# Antibody Fv designs against a bacterial ribonuclease domain-containing protein

Target sequence: MVLFLFWQALPPAAAGQGTAAEPSSRATREAQVPEKAREVLAEIQKRNGEPLPGYVGGRVFGNRERRLPHGDYREYDVNPKRPGKNRGTERIVIEQRTGKAYYSRDHYETFTPMN

Starting heavy chain (HC) and light chain (LC), each numbered sequentially: VH: QVQLVQSGAEVKKPGASVKVSCKASGYTFTSDIISWVRQAPGQGLEWMGVIYGGSSTRYAQKLQGRVTMTTDTSTSTAYMELRSLRSDDTAVYYCARHYLDESEVWGQGTTVTVSS VL: DIQMTQSPSSLSASVGDRVTITCRASEDIDGYLSWYQQKPGKAPKLLIYAADNLHTGVPSRFSGSGSGTDFTLTISSLQPEDFATYYCQQNFNKYTFGQGTKLEIK

Co-folded model of the target and the binder:
């Protein structure tokens, strides 16, 4: 009687990685946060959470896939909006109560802590 | 017309420290992003470090432990202190204000000479 | 830290020539690469940011390309004022400069 079966009681290891515990490769992934993203975060903080002129941001990020810990998040683009060009995939997500920020290069598929 | 004005040239002995200042003119610091870059005589540019938002710093690994970068918003001035000076720290030291990718303002440079 | 290697270290060319300078990163930096021009006794001047974006006021004969680890600065028709030293700089993880390429008149 081996109902664990299948491991179906075990979600894929990626599910629920939104806990406060950091992923095992966090140190390696921190090397992937562009300095541009750090500059943009500093400017957002200076503006009390308002997006930079010419950038999209400040909207609620729902965290529906639960890849981040539970919280109240706002999302921001890393690169400015340019006429005739798509916005790209790089994002910053900021938890509003703690100021914890995360960078994603891949449109919210993966996250790296920034602070 | 934004400018960064740096402190004057310095001559130091090995083992001493130097603190270079970089004062904003034409605007007031509010938590600016300031990078420090040096260039030894006849050599290329070497990035030393950056200060974000007035207190968060990242340094070149080669200089970790010997360098401190600070800002003083009341005087709109950034500082770079390099300790335990060696002769190969002889260089022109620049400050640069980052404003995202699209704008940079550089100081005029400060010559630091380290000699016995 | 990420190492940036420029090639060539120096280059002689004539006015009107097409010039290409390359830069290789020791690891993938996406498109987070800038190009700078420096003349003797002066602070560096930004030419290209984010691999291929021309900084405001820079002549259109300058262009950049590349992504990942391999990047190129091209000057399509060299002018007398273009004789300088050129640096690439990555800003993916900290800010690392290449060793420079000195462009001299032939």

All structures and binding effects were computed from a model's assessment of the interface, and none was measured.

## HC Y to F at position 52

HC Y52 hydrogen-bonded to target E35 and lay against R38 and E39. Relative to the starting reference, the swap made a poorer predicted binder. HC F52 touched only target R38, suggesting that the hydroxyl had anchored the ring.

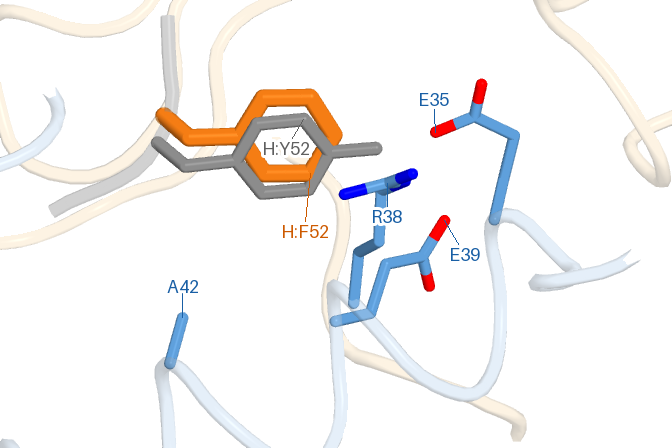
HC Y (gray) to F (orange) at position 52, with target E35, R38, E39 and A42 (blue). Dashes in these pictures mark polar contacts in a single prediction; the description keeps to bonds found in a majority of the models.

## LC F to V at position 92

LC F92 rested on target Q32 and P34, with a backbone hydrogen bond to E35. The swap counted as a predicted downgrade to binding. Valine kept only the P34 contact, probably being too small to cover this patch and steady the backbone.

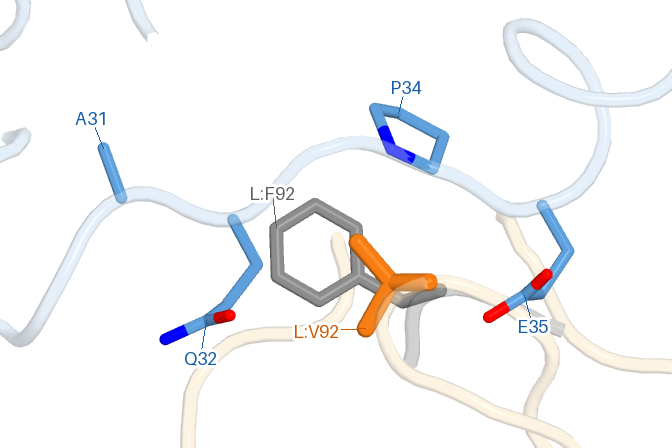
LC F to V at position 92, with target Q32, P34 and E35.

## LC Y to L at position 32

LC Y32 nestled among target P34, K36 and E90, hydrogen-bonding to E90. The variant was predicted to bind worse. The Fv docked differently and leucine only grazed target K36, presumably for want of the ring and hydroxyl.

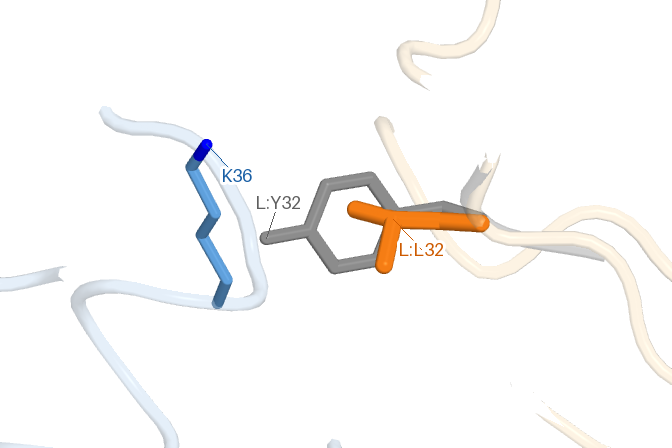
LC Y to L at position 32, with target K36 and the old binder overlaid on the new pose.

## HC Y to T at position 52; LC Y to F at position 32

These tyrosines hydrogen-bonded to target E35 and E90, respectively. As a result of the swaps, predicted affinity fell sharply. The Fv could not be placed reliably, so losing those bonds was only a plausible cause.

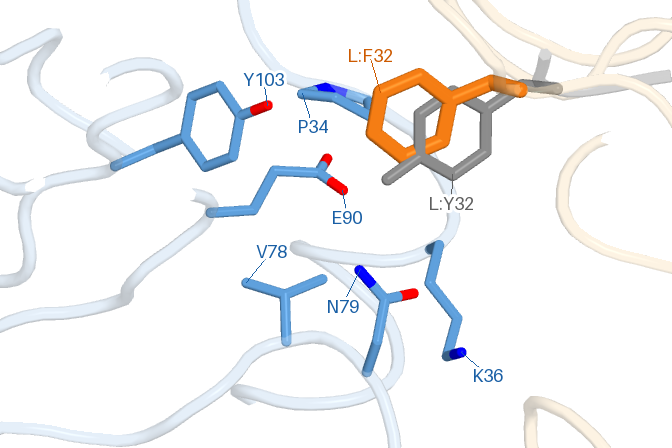
LC Y to F at position 32, with target P34, K36 and E90.

## LC D to Q at position 30 and K to G at position 94

LC D30 formed a salt bridge with target R105, and LC K94 a backbone hydrogen bond with target E35. What the swaps did to predicted binding was strengthen it, and this design became the reference.

LC Q30 lay against target R105 and hydrogen-bonded to E90, while LC G94 kept the backbone bond. LC D28 now paired with target R105, and LC N53 bonded to target K85, although HC D32 lost target K46. A neutral amide may have suited the site between opposite charges, but neither swap was tested alone.

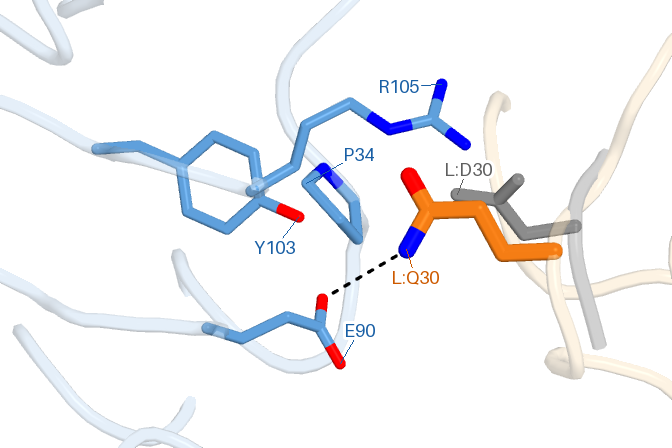
LC D to Q at position 30, with target E90, Y103 and R105.

## LC D to Y at position 28, Y to M at position 32 and Y to H at position 49

LC D28 paired with target R105, LC Y32 bonded to target E90, and framework LC Y49 brushed target R82. Relative to the reference, the swaps made a much poorer predicted binder. The pose shifted, leaving LC Y28 and M32 with faint contacts and LC H49 with nothing steady. Removing both polar anchors was the likely cause.

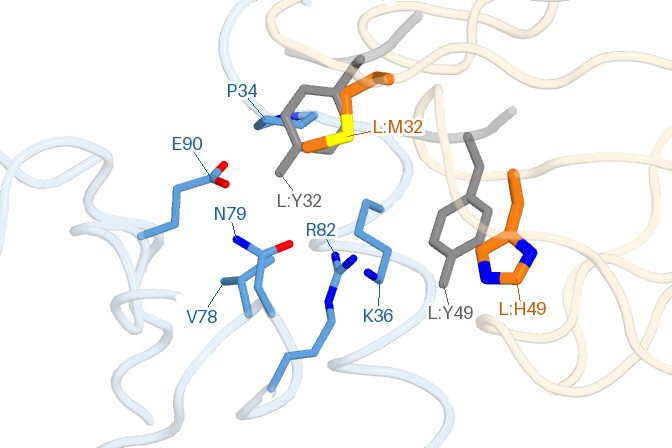
LC Y to M at position 32 and Y to H at position 49, with target K36, R82 and E90.

## HC G to Y at position 53

HC G53 had no lasting target contact. The swap counted as a predicted upgrade to binding and entered the reference. Tyrosine found no stable partner either, so the contacts did not explain the gain.

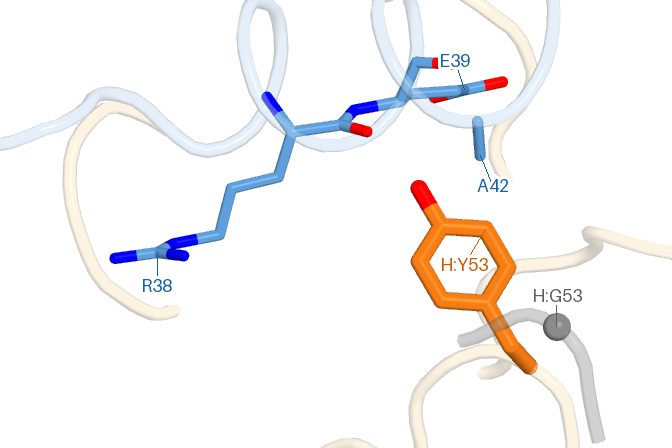
HC G to Y at position 53, with target R38, E39 and A42.

## HC Y to H at position 53; LC E to T at position 27 and Y to R at position 95

Of these residues, only LC Y95 consistently touched the target, at E35. The variant was predicted to bind better and became the reference. LC R95 formed a salt bridge with target E39, HC H53 skimmed target E39 and A42, and LC T27 had no steady partner. Positive charge beside the acidic helix face plausibly helped, though its share was not isolated.

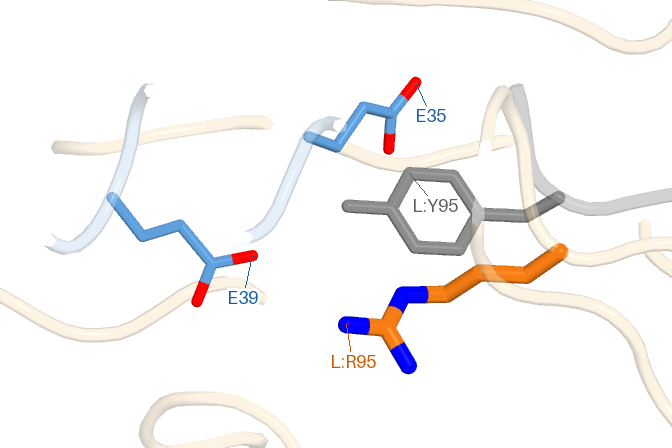
LC Y to R at position 95, with target E35 and E39.

## HC H to Y at position 53 and D to A at position 101; LC N to S at position 91

HC H53 skimmed target E39 and A42, HC D101 paired with target K36, and LC N91 brushed target E35. With these swaps, computed affinity dropped steeply. HC Y53 reached target K46, while HC A101 and LC S91 made backbone bonds to target E39 and E35, respectively. The HC D101 salt bridge vanished, as did bonds elsewhere to target Y55 and K85, suggesting a wider disturbance.

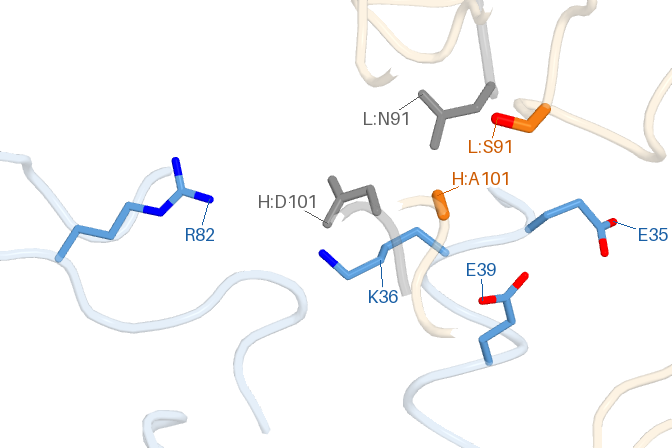
HC D to A at position 101 and LC N to S at position 91, with target E35, K36 and E39.

## HC I to T at position 33, D to L at position 101 and E to R at position 102

HC I33 leaned on target E39, both acids paired with target K36, and HC E102 also bonded to target Y55. What the swaps did to modelled binding was weaken it. HC L101 touched target E35 and K36, while HC T33 and R102 made no lasting contact. Depriving target K36 of both acids probably contributed.

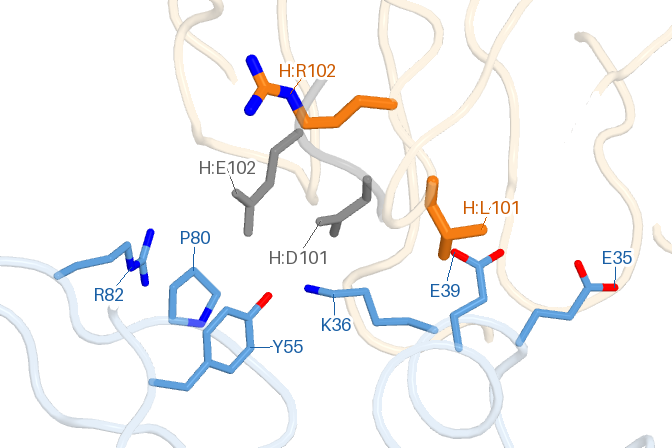
HC D to L at position 101 and E to R at position 102, with target E35, K36 and Y55.

## HC H to F at position 53 and E to Y at position 102; LC Q to D at position 30

HC H53 grazed target E39 and A42, HC E102 held target K36 and Y55, and LC Q30 bonded to target E90 and Y103. Against the reference, the swaps made a far poorer predicted binder. HC F53 rested on target E39, and HC Y102 merely brushed target Y55 and R82. LC D30 paired with target R105 but sat near E90, so repulsion may have compounded the lost bonds.

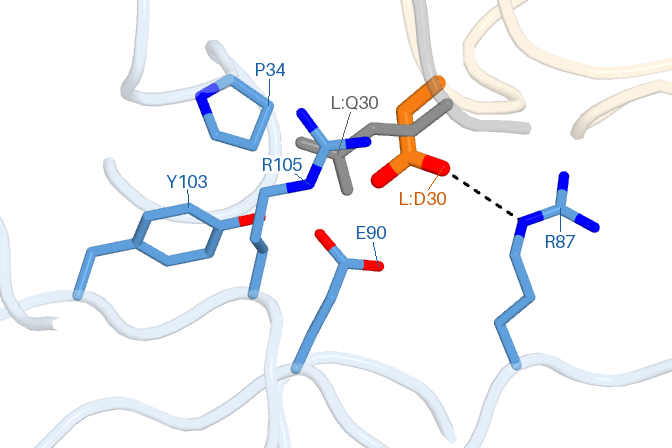
LC Q to D at position 30, with target E90, Y103 and R105.

## HC H to Y at position 53; LC N to S at position 91

HC H53 lightly touched target E39 and A42, as LC N91 did target E35. The pair counted as a large predicted downgrade to binding. HC Y53 again met target K46, LC S91 bonded to the target E35 backbone, and bonds to target Y55 and K85 disappeared. These losses thus arose even with HC D101 intact. Since HC Y53 had earlier improved on glycine, the serine or the changed surroundings may have been responsible.

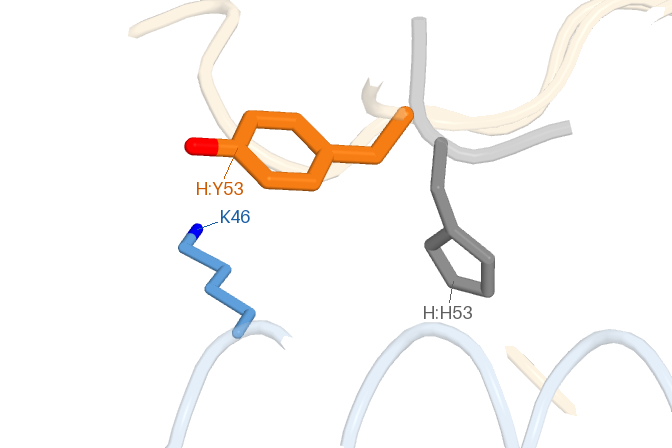
HC H to Y at position 53, with target K46 and the old binder overlaid on the new pose.

## LC N to K at position 93

LC N93 grazed target E30, A31 and E35. The variant was expected to bind about equally, and the reference stood. Lysine only brushed target E35, apparently too loosely for its charge to matter.

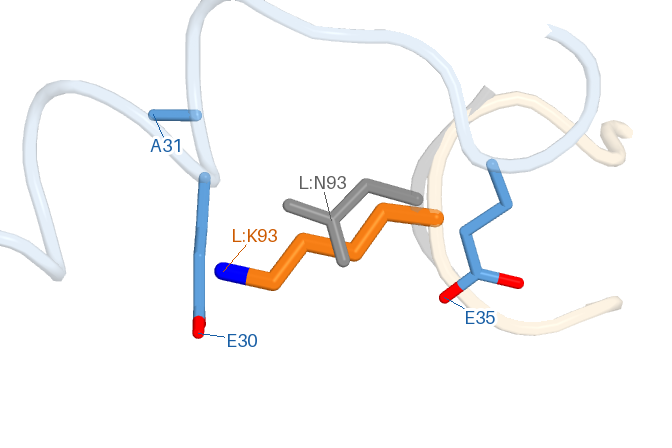
LC N to K at position 93, with target E30, A31 and E35.

## HC I to T at position 33; LC Q to D at position 30

HC I33 touched target E39, and LC Q30 engaged target E90, Y103 and R105. As a result of the swaps, predicted affinity decreased greatly. Threonine kept its contact, while aspartate paired with target R105 but lost the E90 and Y103 bonds. An acid beside target E90 was again a suspect, though never isolated.

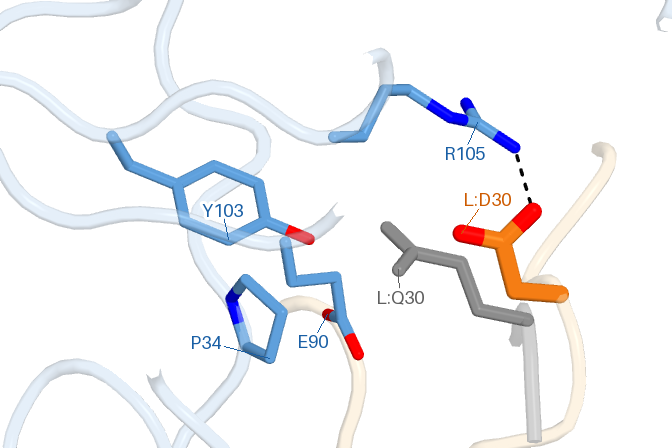
LC Q to D at position 30, with target P34, E90 and R105.

## HC T to Y at position 30; LC Y to F at position 32 and A to S at position 50

HC T30 grazed target K46, LC Y32 bonded to target E90, and LC A50 brushed target R82. What the swaps did to predicted binding was weaken it severely. HC Y30 stayed marginal and LC S50 had no stable contact. LC F32 kept target P34 and K36 but lost E90, pointing to the missing hydroxyl as a likely contributor.

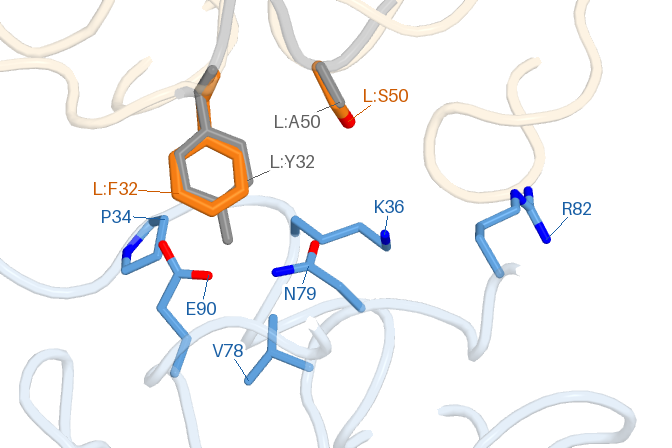
LC Y to F at position 32 and A to S at position 50, with target K36, R82 and E90.

## HC H to Q at position 53 and D to N at position 101

HC H53 skimmed target E39 and A42, and HC D101 paired with target K36. Relative to the reference, the swaps made a roughly equivalent predicted binder and were not kept. HC Q53 grazed target K46, and HC N101 grazed target K36 and E39. A new backbone bond from HC L100 to target K36 may have offset the lost salt bridge.

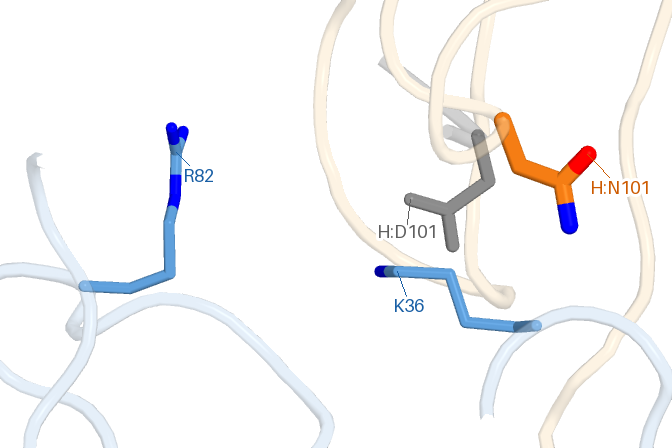
HC D to N at position 101, with target K36 and R82.

## HC S to D at position 31; LC Y to L at position 32

HC S31 hydrogen-bonded to target K46, and LC Y32 to target E90. The swaps counted as a major predicted downgrade to binding. No dependable pose emerged to explain it, although the leucine had already fared poorly alone.

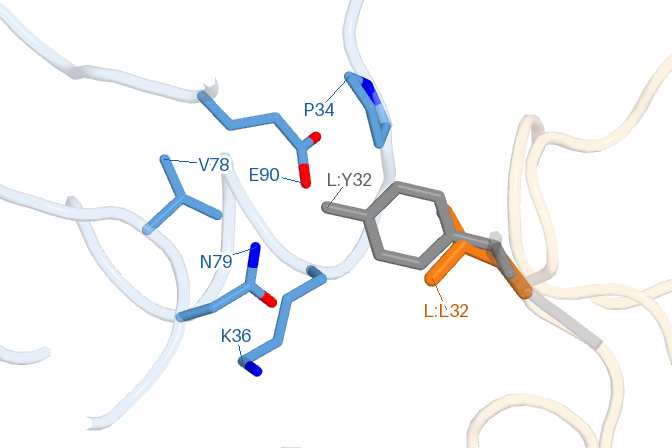
LC Y to L at position 32, with target P34, K36 and E90.

## LC R to T at position 95

LC R95 formed a salt bridge with target E39. The variant was predicted to bind far worse. Threonine scarcely reached target E35, the Fv shifted, and bonds to target Y55 and K85 were lost. Arginine's length and charge had probably helped hold the pose.

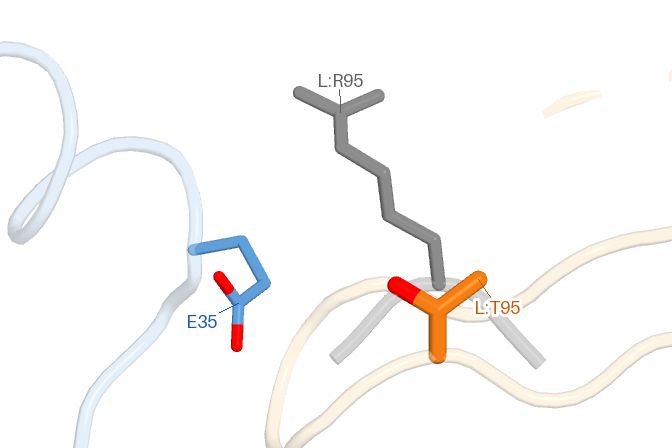
LC R to T at position 95, with target E35 and the old binder overlaid on the new pose.

## The final design and what the predictions favored

Best overall design: VH: QVQLVQSGAEVKKPGASVKVSCKASGYTFTSDIISWVRQAPGQGLEWMGVIYHGSSTRYAQKLQGRVTMTTDTSTSTAYMELRSLRSDDTAVYYCARHYLDESEVWGQGTTVTVSS VL: DIQMTQSPSSLSASVGDRVTITCRASTDIQGYLSWYQQKPGKAPKLLIYAADNLHTGVPSRFSGSGSGTDFTLTISSLQPEDFATYYCQQNFNGRTFGQGTKLEIK

It carried HC H53 and LC T27, Q30, G94 and R95. Its interface was confidently modelled, and it was predicted to bind far better than the start.

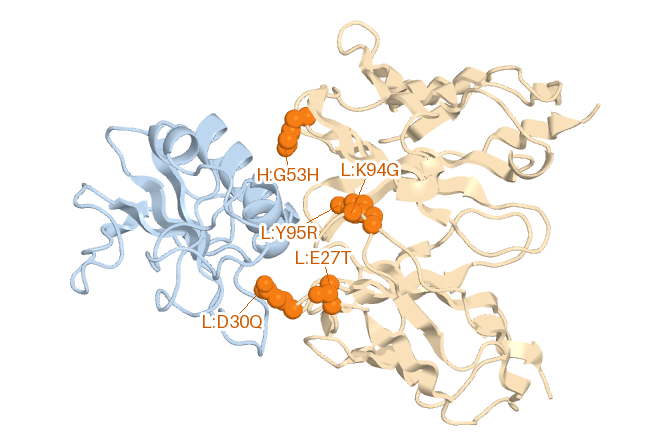
The final complex, with the target pale blue, the binder pale orange and changed side chains as orange spheres.

Along the target's helix, the predictions favored complementary charges and hydrogen bonds: LC R95 for target E39, HC R58 and the HC Y52 hydroxyl for target E35, and acidic HC D101 and E102 for target K36. An amide at HC 101 was tolerated in one combination. At the neighboring loops, they favored a large aromatic at LC 92 over target P34, tyrosine at LC 32 and a neutral amide at LC 30 for target E90, and an acid at LC 28 for target R105.

They argued against replacing LC Y32, removing the HC Y52 hydroxyl, or shrinking LC F92 or R95. On evidence from combined swaps only, they also disfavored an acid at LC 30, losing HC E102, and pairing HC Y53 with LC S91.